# Substitutions in an antibody Fv modelled against a Palleronia AsnC family protein

The target was an AsnC family protein from Palleronia, possibly a single domain of it: MMNCVFIHLRCRPGSTYRVADALALKELHSELYSTSGDWDLLMKVYIPEGQDVGRFINDNFLDIEDIERSLTTLTFKAF

The starting antibody Fv, with heavy (H:) and light (L:) chains each numbered sequentially, was: VH: QVQLQQSGAEVKKPGSSVKVSCKASGGTFSKSAISWVRQAPGQGLEWMGGIAPKFGRTNYAQKFQGRVTITADESTSTAYMELSSLRSEDTAVYYCAQQSYFSFRRSYWGKGTLVTVSS VL: SYVLTQPPSASGTPGQRVAISCSGSNSNSGFPSVHWYQQLPGAAPKLLIYSFSDRASGVPDRFSGSNSGTSASLAISRLQSEDEADYYCAARYYNEKLRVFGGGTKVTVL

Predicted structure:
Amino acid sequence: MMNCVFIHLRCRPGSTYRVADALALKELHSELYSTSGDWDLLMKVYIPEGQDVGRFINDNFLDIEDIERSLTTLTFKAF
Amino acid sequence: QVQLQQSGAEVKKPGSSVKVSCKASGGTFSKSAISWVRQAPGQGLEWMGGIAPKFGRTNYAQKFQGRVTITADESTSTAYMELSSLRSEDTAVYYCAQQSYFSFRRSYWGKGTLVTVSS
Amino acid sequence: SYVLTQPPSASGTPGQRVAISCSGSNSNSGFPSVHWYQQLPGAAPKLLIYSFSDRASGVPDRFSGSNSGTSASLAISRLQSEDEADYYCAARYYNEKLRVFGGGTKVTVL
């Protein structure tokens, strides 16, 4: 079973589209949204079962310098 | 609906360069990525690289690093792939493909451009 | 370097289920997002499945994707004659800045 996670990203002021640009070239997310409030982007990602979720996210997504913070929400069951 | 129009077939000599164009219509070019994929006769698909046109960020397959240049012109909604130092094994159909920043749910492909390298 | 391995062929009769595997050769960076493409004879590839299991726009629900560890699978249920095509998996390995295609699987409808 795949793990579906949602990743909130907070970007440096003025850099949100530059982050989205970098994410587009990775082609690893299924969906990406701009959001209001404390976060700038929300990203939906499927992660293969048996993978270390934290390491997978760090190795594949969080090398982008304009990302200041992230919050990963794990999911356990879709209704 | 996005349509991708590619430039016509080309015949090239070894050692020369080719520049294939890919014009997008019916979508938001600046909020998408354009990938280039080739297919040699009777062979599978091979990714070459891509570009995110808004800031011109590119990514190239290691095999083609130094020989391929991918560019984009937002004003004409056109991406380009230039391959230099052509060899006979570069004979292939070259495809462009577009996907939005927001989702792979819609991914569009051009019809391909045949590049033939022969002496 | 990363290799995605697919069987070279698969076959079934109309109405049957056909499954195609896609196995990765290196798990150091994880097995990233897997996409599946259909290429009808003489046509450009068409996206079927993205991110392991999400269907692209307009793709019938008889196409489904799944994964387990470093392997992904495309299944075609209720096989139809128009499903005769080449099928490619693709994965992206960020640390290598590579998008790799499998070698392709020719599906024959008997």

No experimental measurements were used, and all structures and binding effects described here were computational predictions.

## Round 1: L:serine 53 to isoleucine

Substituting L:serine 53 to isoleucine in CDR-L2 greatly improved predicted binding. The serine had only grazed target Met2, whereas isoleucine rested against both Met2 and Tyr46, two strand residues. A larger, nonpolar side chain probably covered this hydrophobic patch more fully.

Nearby, L:Ser51 gained a hydrogen bond to the backbone of target His29, and L:Asp54 gained one to target Ser30, although H:Ser103 lost its bond to the Ser30 backbone. This variant became the parent sequence.

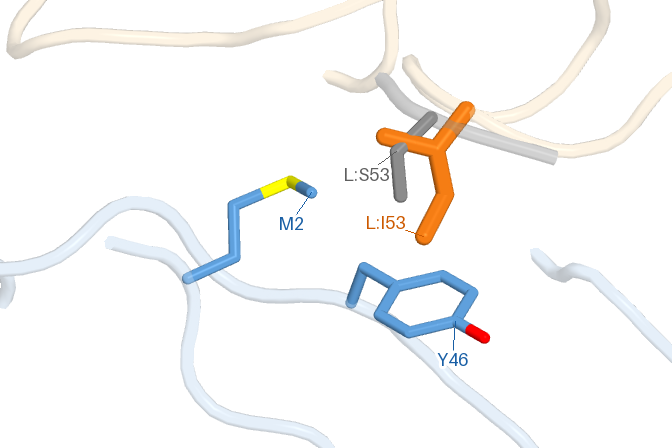
L:serine 53 to isoleucine beside target Met2 and Tyr46, with the old side chain in gray, the new one in orange and target residues in blue. Each close-up shows one of several predicted models, with close polar atoms joined by dashes; some don't hold up in repeat predictions, and the text doesn't count them.

## Round 2: H:phenylalanine 102 to isoleucine and L:phenylalanine 52 to aspartate

With H:phenylalanine 102 to isoleucine and L:phenylalanine 52 to aspartate, the modelled interface deteriorated sharply. In the parent sequence, H:Phe102 in CDR-H3 formed a backbone-to-backbone hydrogen bond with target Leu32, and L:Phe52 in CDR-L2 lay against target Met2 and Pro48.

The variant docked differently, with H:Ile102 against target Asp63 and L:Asp52 just reaching target Tyr17. A charge may have been a poor replacement for a ring on the Met2 and Pro48 patch, but neither substitution was tested alone. Both were discarded.

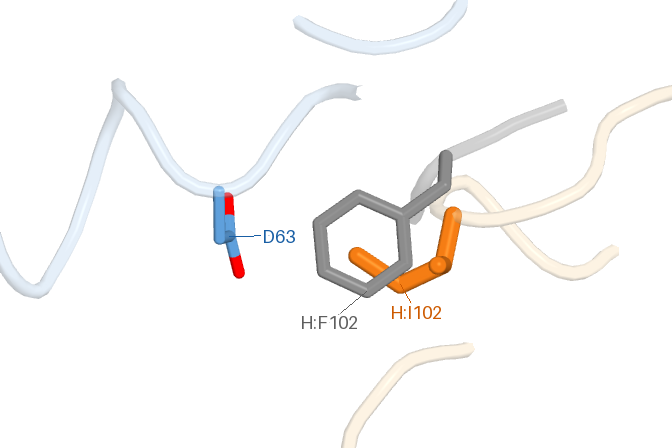
H:phenylalanine 102 to isoleucine near target Asp63, with the old binder laid onto the new pose.

## Round 3: H:isoleucine 51 to methionine and L:serine 33 to tyrosine

Combining H:isoleucine 51 to methionine with L:serine 33 to tyrosine made predicted affinity much lower. Either residue at H:51, in CDR-H2, only brushed target Leu25. In CDR-L1, tyrosine preserved the serine's packing and backbone hydrogen bond with target Leu28, while also reaching Pro48, Phe56 and the backbone of Tyr46.

L:Ser51 lost its contacts with target His29 and Ser30, perhaps displaced by the ring, but the many new contacts left the size of the decline unexplained. The parent sequence was retained.

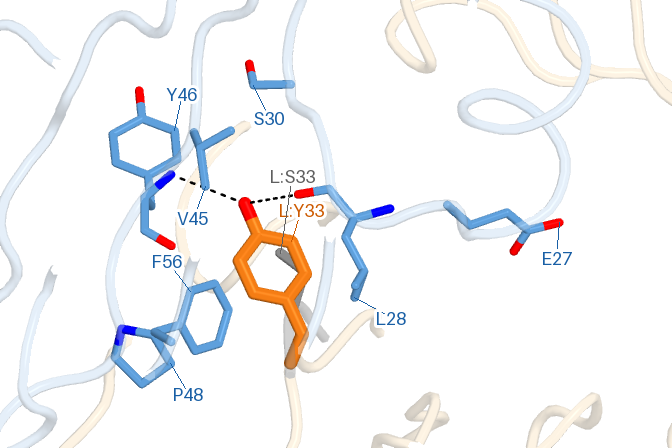
L:serine 33 to tyrosine among target residues including Leu28, Tyr46, Pro48 and Phe56.

## Round 4: H:tyrosine 101 to asparagine

After the substitution of H:tyrosine 101 to asparagine, the Fv was less likely to bind, by the model. This CDR-H3 tyrosine had lain along a target helix at Ala20, Asp21 and Ala24, hydrogen bonding to Asp21 and, through backbone, to target His29.

Asparagine made only faint contact with target Lys26 and Asp63. The pose shifted, and H:Lys31 and H:Phe55 also lost contacts with the helix. The shorter amide apparently could not supply the tyrosine's combination of a flat packing surface and a distant hydroxyl, so tyrosine stayed.

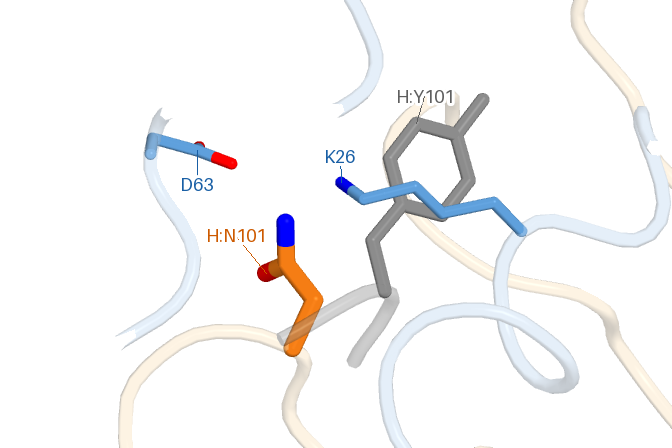
H:tyrosine 101 to asparagine near target Lys26 and Asp63, with the old binder laid onto the new pose.

## Round 5: H:alanine 52 to arginine

Changing H:alanine 52 to arginine in CDR-H2 severely reduced predicted binding. The alanine had nestled against Asp21 and Leu25 on the target helix. Arginine contacted target Lys26 and formed a salt bridge with Glu27, but did so in a different pose.

The likely reason was that a long side chain could not fit where a methyl group had sat. The new salt bridge did not compensate, and alanine was kept.

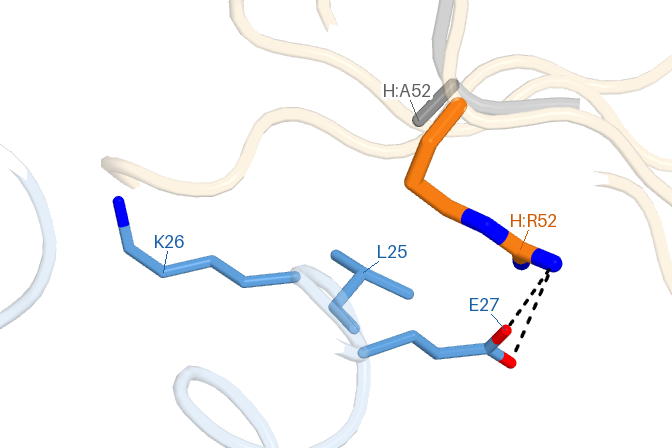
H:alanine 52 to arginine near target Leu25, Lys26 and Glu27, with the old binder laid onto the new pose.

## Round 6: H:threonine 58 to aspartate and L:glycine 30 to proline

Predicted affinity was lower with H:threonine 58 to aspartate and L:glycine 30 to proline. Both original residues were peripheral: H:Thr58 in CDR-H2 skimmed target Leu25, and L:Gly30 in CDR-L1 skimmed target Gln51 and Phe56. Neither replacement kept a steady contact.

Such small losses explained little. Proline restricts the backbone far more than glycine and might have altered the loop, though the aspartate could equally have been responsible. Neither was carried forward.

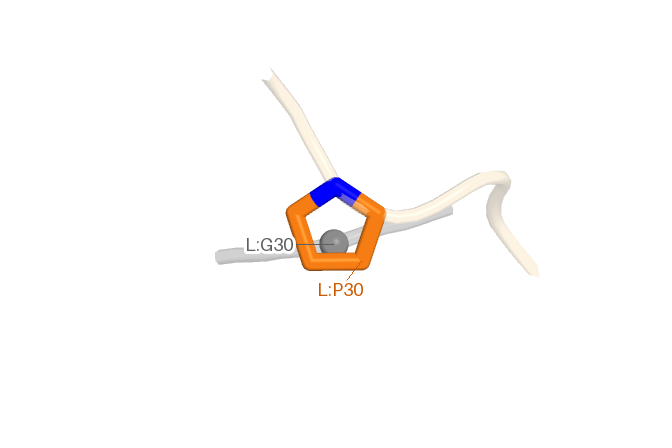
L:glycine 30 to proline, with the old binder laid onto the new pose and no target residue close enough to draw.

## Round 7: L:tyrosine 94 to lysine

Substituting L:tyrosine 94 to lysine in CDR-L3 left predicted binding essentially unchanged. The tyrosine had leaned on target Lys26. Lysine instead formed a salt bridge with target Asp59, while coming close to the positively charged Arg55 on the same helix. Attraction and repulsion may have roughly cancelled, and the parent sequence kept its tyrosine.

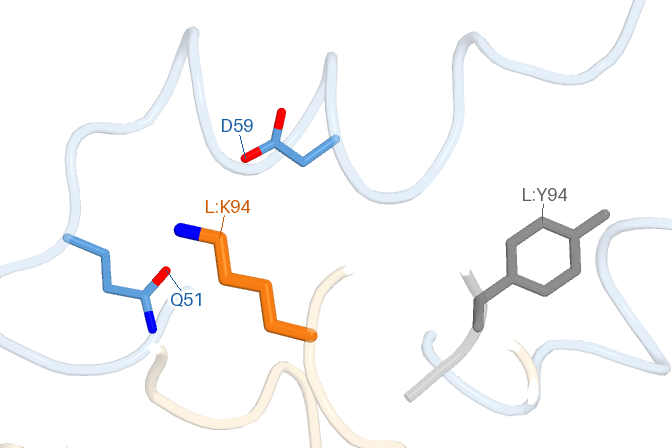
L:tyrosine 94 to lysine near target Gln51 and Asp59, with the old binder laid onto the new pose.

## Round 8: H:glutamine 99 to valine

The modelled interface was about as good with H:glutamine 99 to valine as without it. At this CDR-H3 position, both the polar glutamine and the nonpolar valine had only marginal contact with target Glu27, which suggested that neither contributed much directly. The substitution was not adopted.

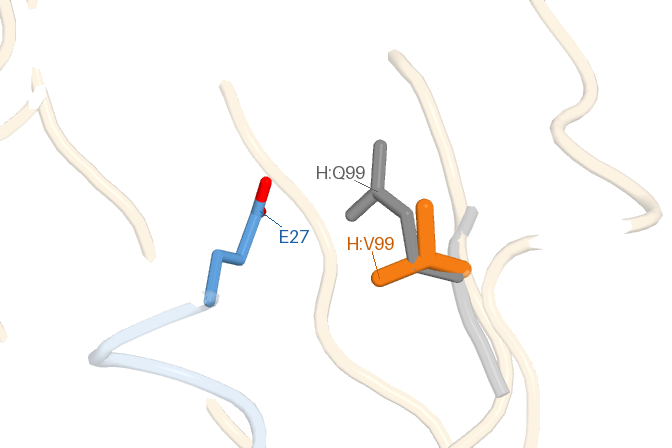
H:glutamine 99 to valine beside target Glu27.

## Round 9: H:glycine 50 to isoleucine and H:phenylalanine 104 to arginine

Together, H:glycine 50 to isoleucine and H:phenylalanine 104 to arginine reduced predicted binding. In CDR-H2, isoleucine pressed against target Leu25 and Glu27, where glycine had scarcely reached Leu25. In CDR-H3, arginine traded the phenylalanine's packing against target Glu27 and His29 for a salt bridge to Glu27 and a backbone-to-backbone hydrogen bond with Ser30.

Elsewhere, H:Ala52 lost contact with target Asp21, L:Ser33 lost its packing against Leu28, and L:Ser51 lost its bond to His29. Crowding around Glu27 may have disturbed the wider fit, although the two substitutions could not be separated. Both were dropped.

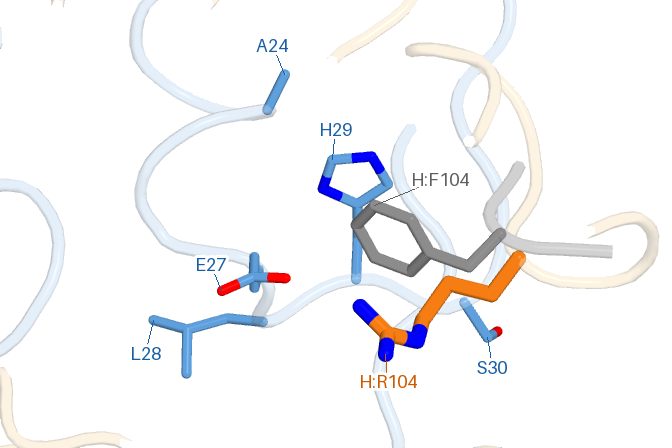
H:phenylalanine 104 to arginine among target Ala24, Glu27, Leu28, His29 and Ser30.

## Round 10: H:arginine 57 to lysine and L:serine 51 to aspartate

Carrying H:arginine 57 to lysine and L:serine 51 to aspartate, the Fv was far less likely to bind, by the model. H:Arg57 in CDR-H2 had covered target Ala22 and Leu25, while L:Ser51 in CDR-L2 had touched target Ser30 and bonded to the His29 backbone.

No reliable placement emerged for the variant, so its contacts could not be interpreted. Burying an aspartate near target Leu28 and Tyr46 could have been costly, as could losing the broad guanidinium group of arginine. The parent sequence stood.

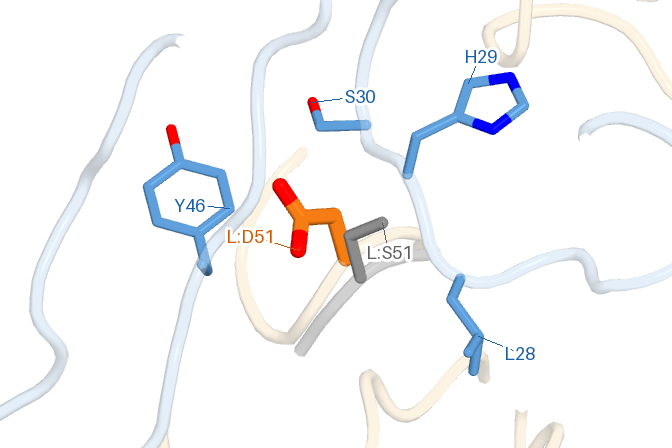
L:serine 51 to aspartate near target Leu28, His29, Ser30 and Tyr46, with the variant laid onto the earlier design's pose.

## Round 11: H:phenylalanine 102 to serine and L:proline 32 to glutamine

Predicted affinity was higher with H:phenylalanine 102 to serine and L:proline 32 to glutamine. H:Ser102 preserved the backbone-to-backbone hydrogen bond with target Leu32, so that bond did not require an aromatic side chain. In CDR-L1, glutamine settled against target Phe56, which proline had only grazed.

CDR-L3 also gained contacts: L:Arg92 packed against target Leu28, L:Tyr94 bonded to Asp59, and L:Arg99 bonded to the Glu27 backbone. The light chain seemed better seated, but this round alone could not apportion the credit. Both substitutions entered the parent sequence.

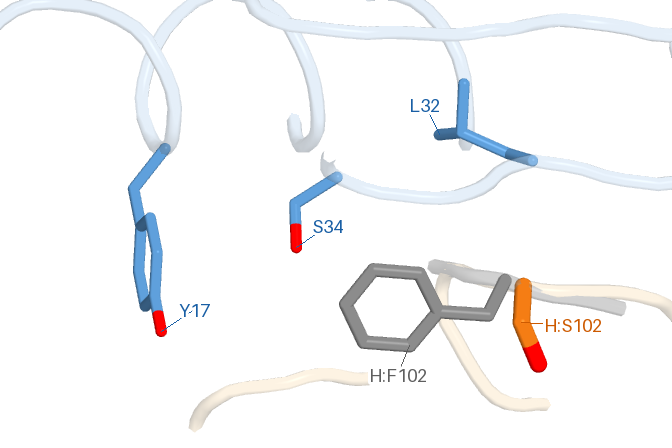
H:phenylalanine 102 to serine near target Tyr17, Leu32 and Ser34.

## Round 12: L:serine 51 to valine

The modelled interface improved with L:serine 51 to valine. Valine gave up the serine's hydrogen bond to the backbone of target His29, but stayed against Ser30 and added packing with Leu28 and Tyr46. Next to it, L:Asp54 gained packing against Tyr46.

A compact hydrophobic group apparently suited the space between those leucine and tyrosine side chains better than a hydroxyl did. That reading was also consistent with the aspartate variant in round 10. Valine was carried forward.

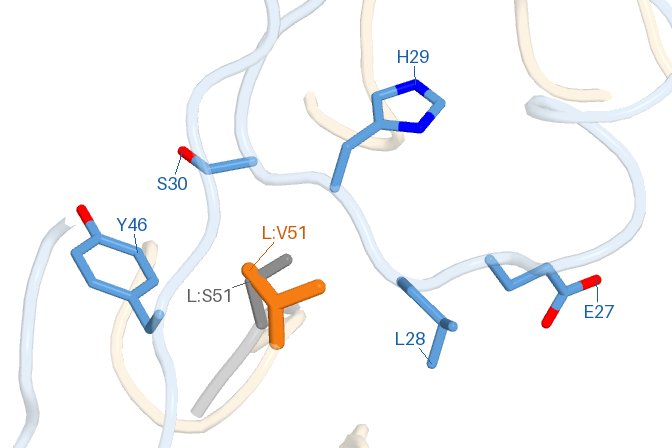
L:serine 51 to valine among target Glu27, Leu28, His29, Ser30 and Tyr46.

## Round 13: L:glutamine 32 to proline

Reverting L:glutamine 32 to proline reduced predicted binding drastically. In the parent sequence, glutamine lay against Phe56 and Asn60 on a target helix and hydrogen bonded to Asn60. With proline, the Fv adopted another pose, leaving this residue in faint contact with target Tyr17.

This single reversion showed that glutamine mattered, probably because it reached the helix and offered a polar group. Earlier designs had held their pose with proline, so the dependence might have arisen alongside H:Ser102 or L:Val51. Glutamine was retained.

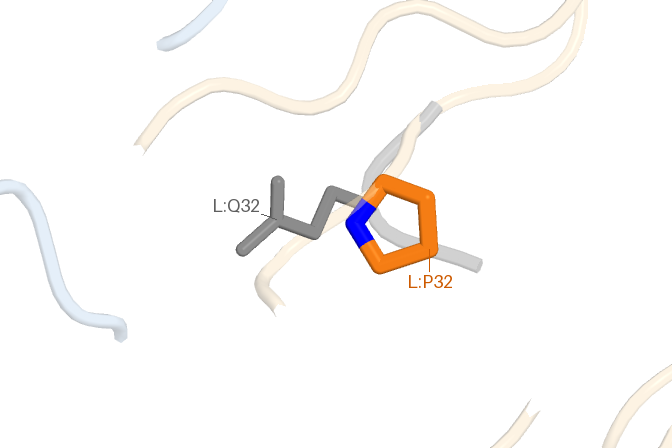
L:glutamine 32 to proline, with the old binder laid onto the new pose and no target residue close enough to draw.

## Round 14: H:threonine 58 to tyrosine

Substituting H:threonine 58 to tyrosine made predicted affinity far lower. Threonine had been at the very edge of contact with target Leu25, and tyrosine found no consistent partner in a complex that docked differently.

Direct contacts did not account for this. Since the aspartate variant in round 6 had also fared poorly, threonine may have supported the shape of CDR-H2. It remained in place.

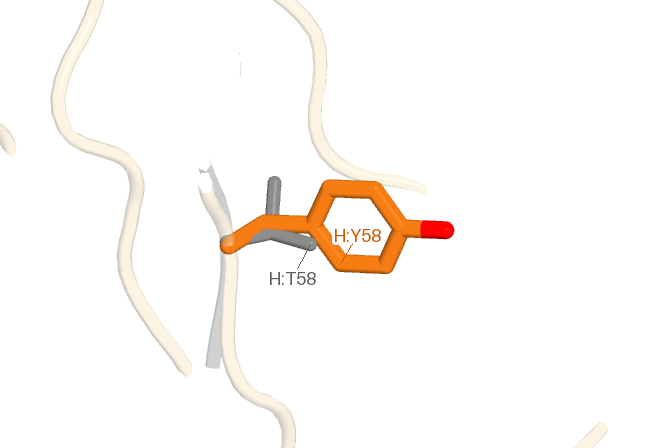
H:threonine 58 to tyrosine, with the old binder laid onto the new pose and no target residue close enough to draw.

## Round 15: L:aspartate 54 to tyrosine and L:tyrosine 94 to phenylalanine

With L:aspartate 54 to tyrosine and L:tyrosine 94 to phenylalanine, the modelled interface deteriorated. L:Asp54 in CDR-L2 had hydrogen bonded to target Ser30 and Tyr46, whereas tyrosine merely rested against Ser30. L:Phe94 touched target Asp59 but lacked the hydroxyl that had bonded to it.

H:Ser35 also lost its bond to target Glu27, and L:Val51 lost contact with Leu28. New packing elsewhere apparently did not repay these losses, though either substitution could have dominated. Neither was kept.

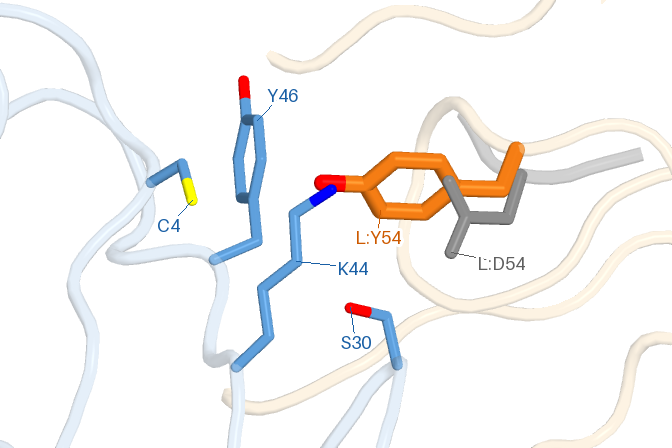
L:aspartate 54 to tyrosine near target Cys4, Ser30, Lys44 and Tyr46.

## Round 16: L:glutamine 32 to tyrosine

Predicted binding was effectively unchanged by L:glutamine 32 to tyrosine. Tyrosine maintained contact with target Phe56 and hydrogen bonded to Asp59 instead of Asn60, which L:Arg92 picked up. Unlike proline, both glutamine and tyrosine could reach Phe56 while offering a polar tip, which plausibly explained their equivalence. The parent sequence kept glutamine.

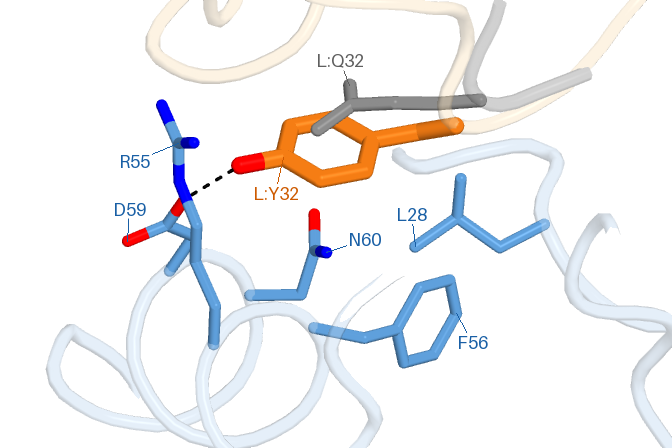
L:glutamine 32 to tyrosine among target Leu28, Arg55, Phe56, Asp59 and Asn60.

## The final design

The best design came from round 12, and its predicted binding was greatly improved over the start, with a confidently modelled interface. It carried L:serine 53 to isoleucine, H:phenylalanine 102 to serine, L:proline 32 to glutamine and L:serine 51 to valine.

Its sequence was: VH: QVQLQQSGAEVKKPGSSVKVSCKASGGTFSKSAISWVRQAPGQGLEWMGGIAPKFGRTNYAQKFQGRVTITADESTSTAYMELSSLRSEDTAVYYCAQQSYSSFRRSYWGKGTLVTVSS VL: SYVLTQPPSASGTPGQRVAISCSGSNSNSGFQSVHWYQQLPGAAPKLLIYVFIDRASGVPDRFSGSNSGTSASLAISRLQSEDEADYYCAARYYNEKLRVFGGGTKVTVL

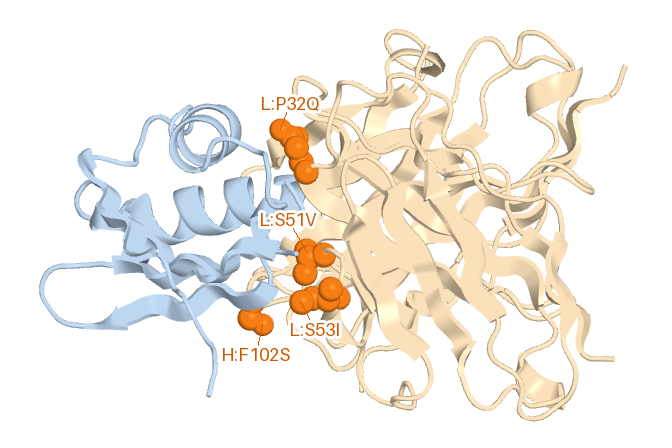
The whole final complex, with the target in pale blue, the binder in pale orange and the side chains that differ from the start as orange spheres.

## What the predictions favored for this target

Along the target helix from Tyr17 to Leu25, the predictions favored a small residue at H:52 and tyrosine at H:101, flanked by packing from H:Phe55 and H:Arg57. H:102 bonded to target Leu32 through its backbone, for which serine sufficed. Target Glu27 was held by a hydrogen bond from H:Ser35 and a salt bridge from L:Arg99.

On the target surface formed by Met2, Leu28, Tyr46 and Pro48, the predictions favored branched hydrophobic side chains at L:51 and L:53, alongside L:Phe52 and the hydrogen-bonding L:Asp54. Near target Phe56, Asp59 and Asn60, they favored a long side chain with a polar end at L:32, either glutamine or tyrosine.

The clearest things to avoid were arginine at H:52, asparagine at H:101, tyrosine at H:58 and a return to proline at L:32. Aspartate at L:51 or L:52 and added bulk at L:33 or H:50 were also suspect, though tested only in pairs. New salt bridges did not raise predicted affinity in any variant where a substituted residue formed one, and the gains came where packing increased within the existing pose.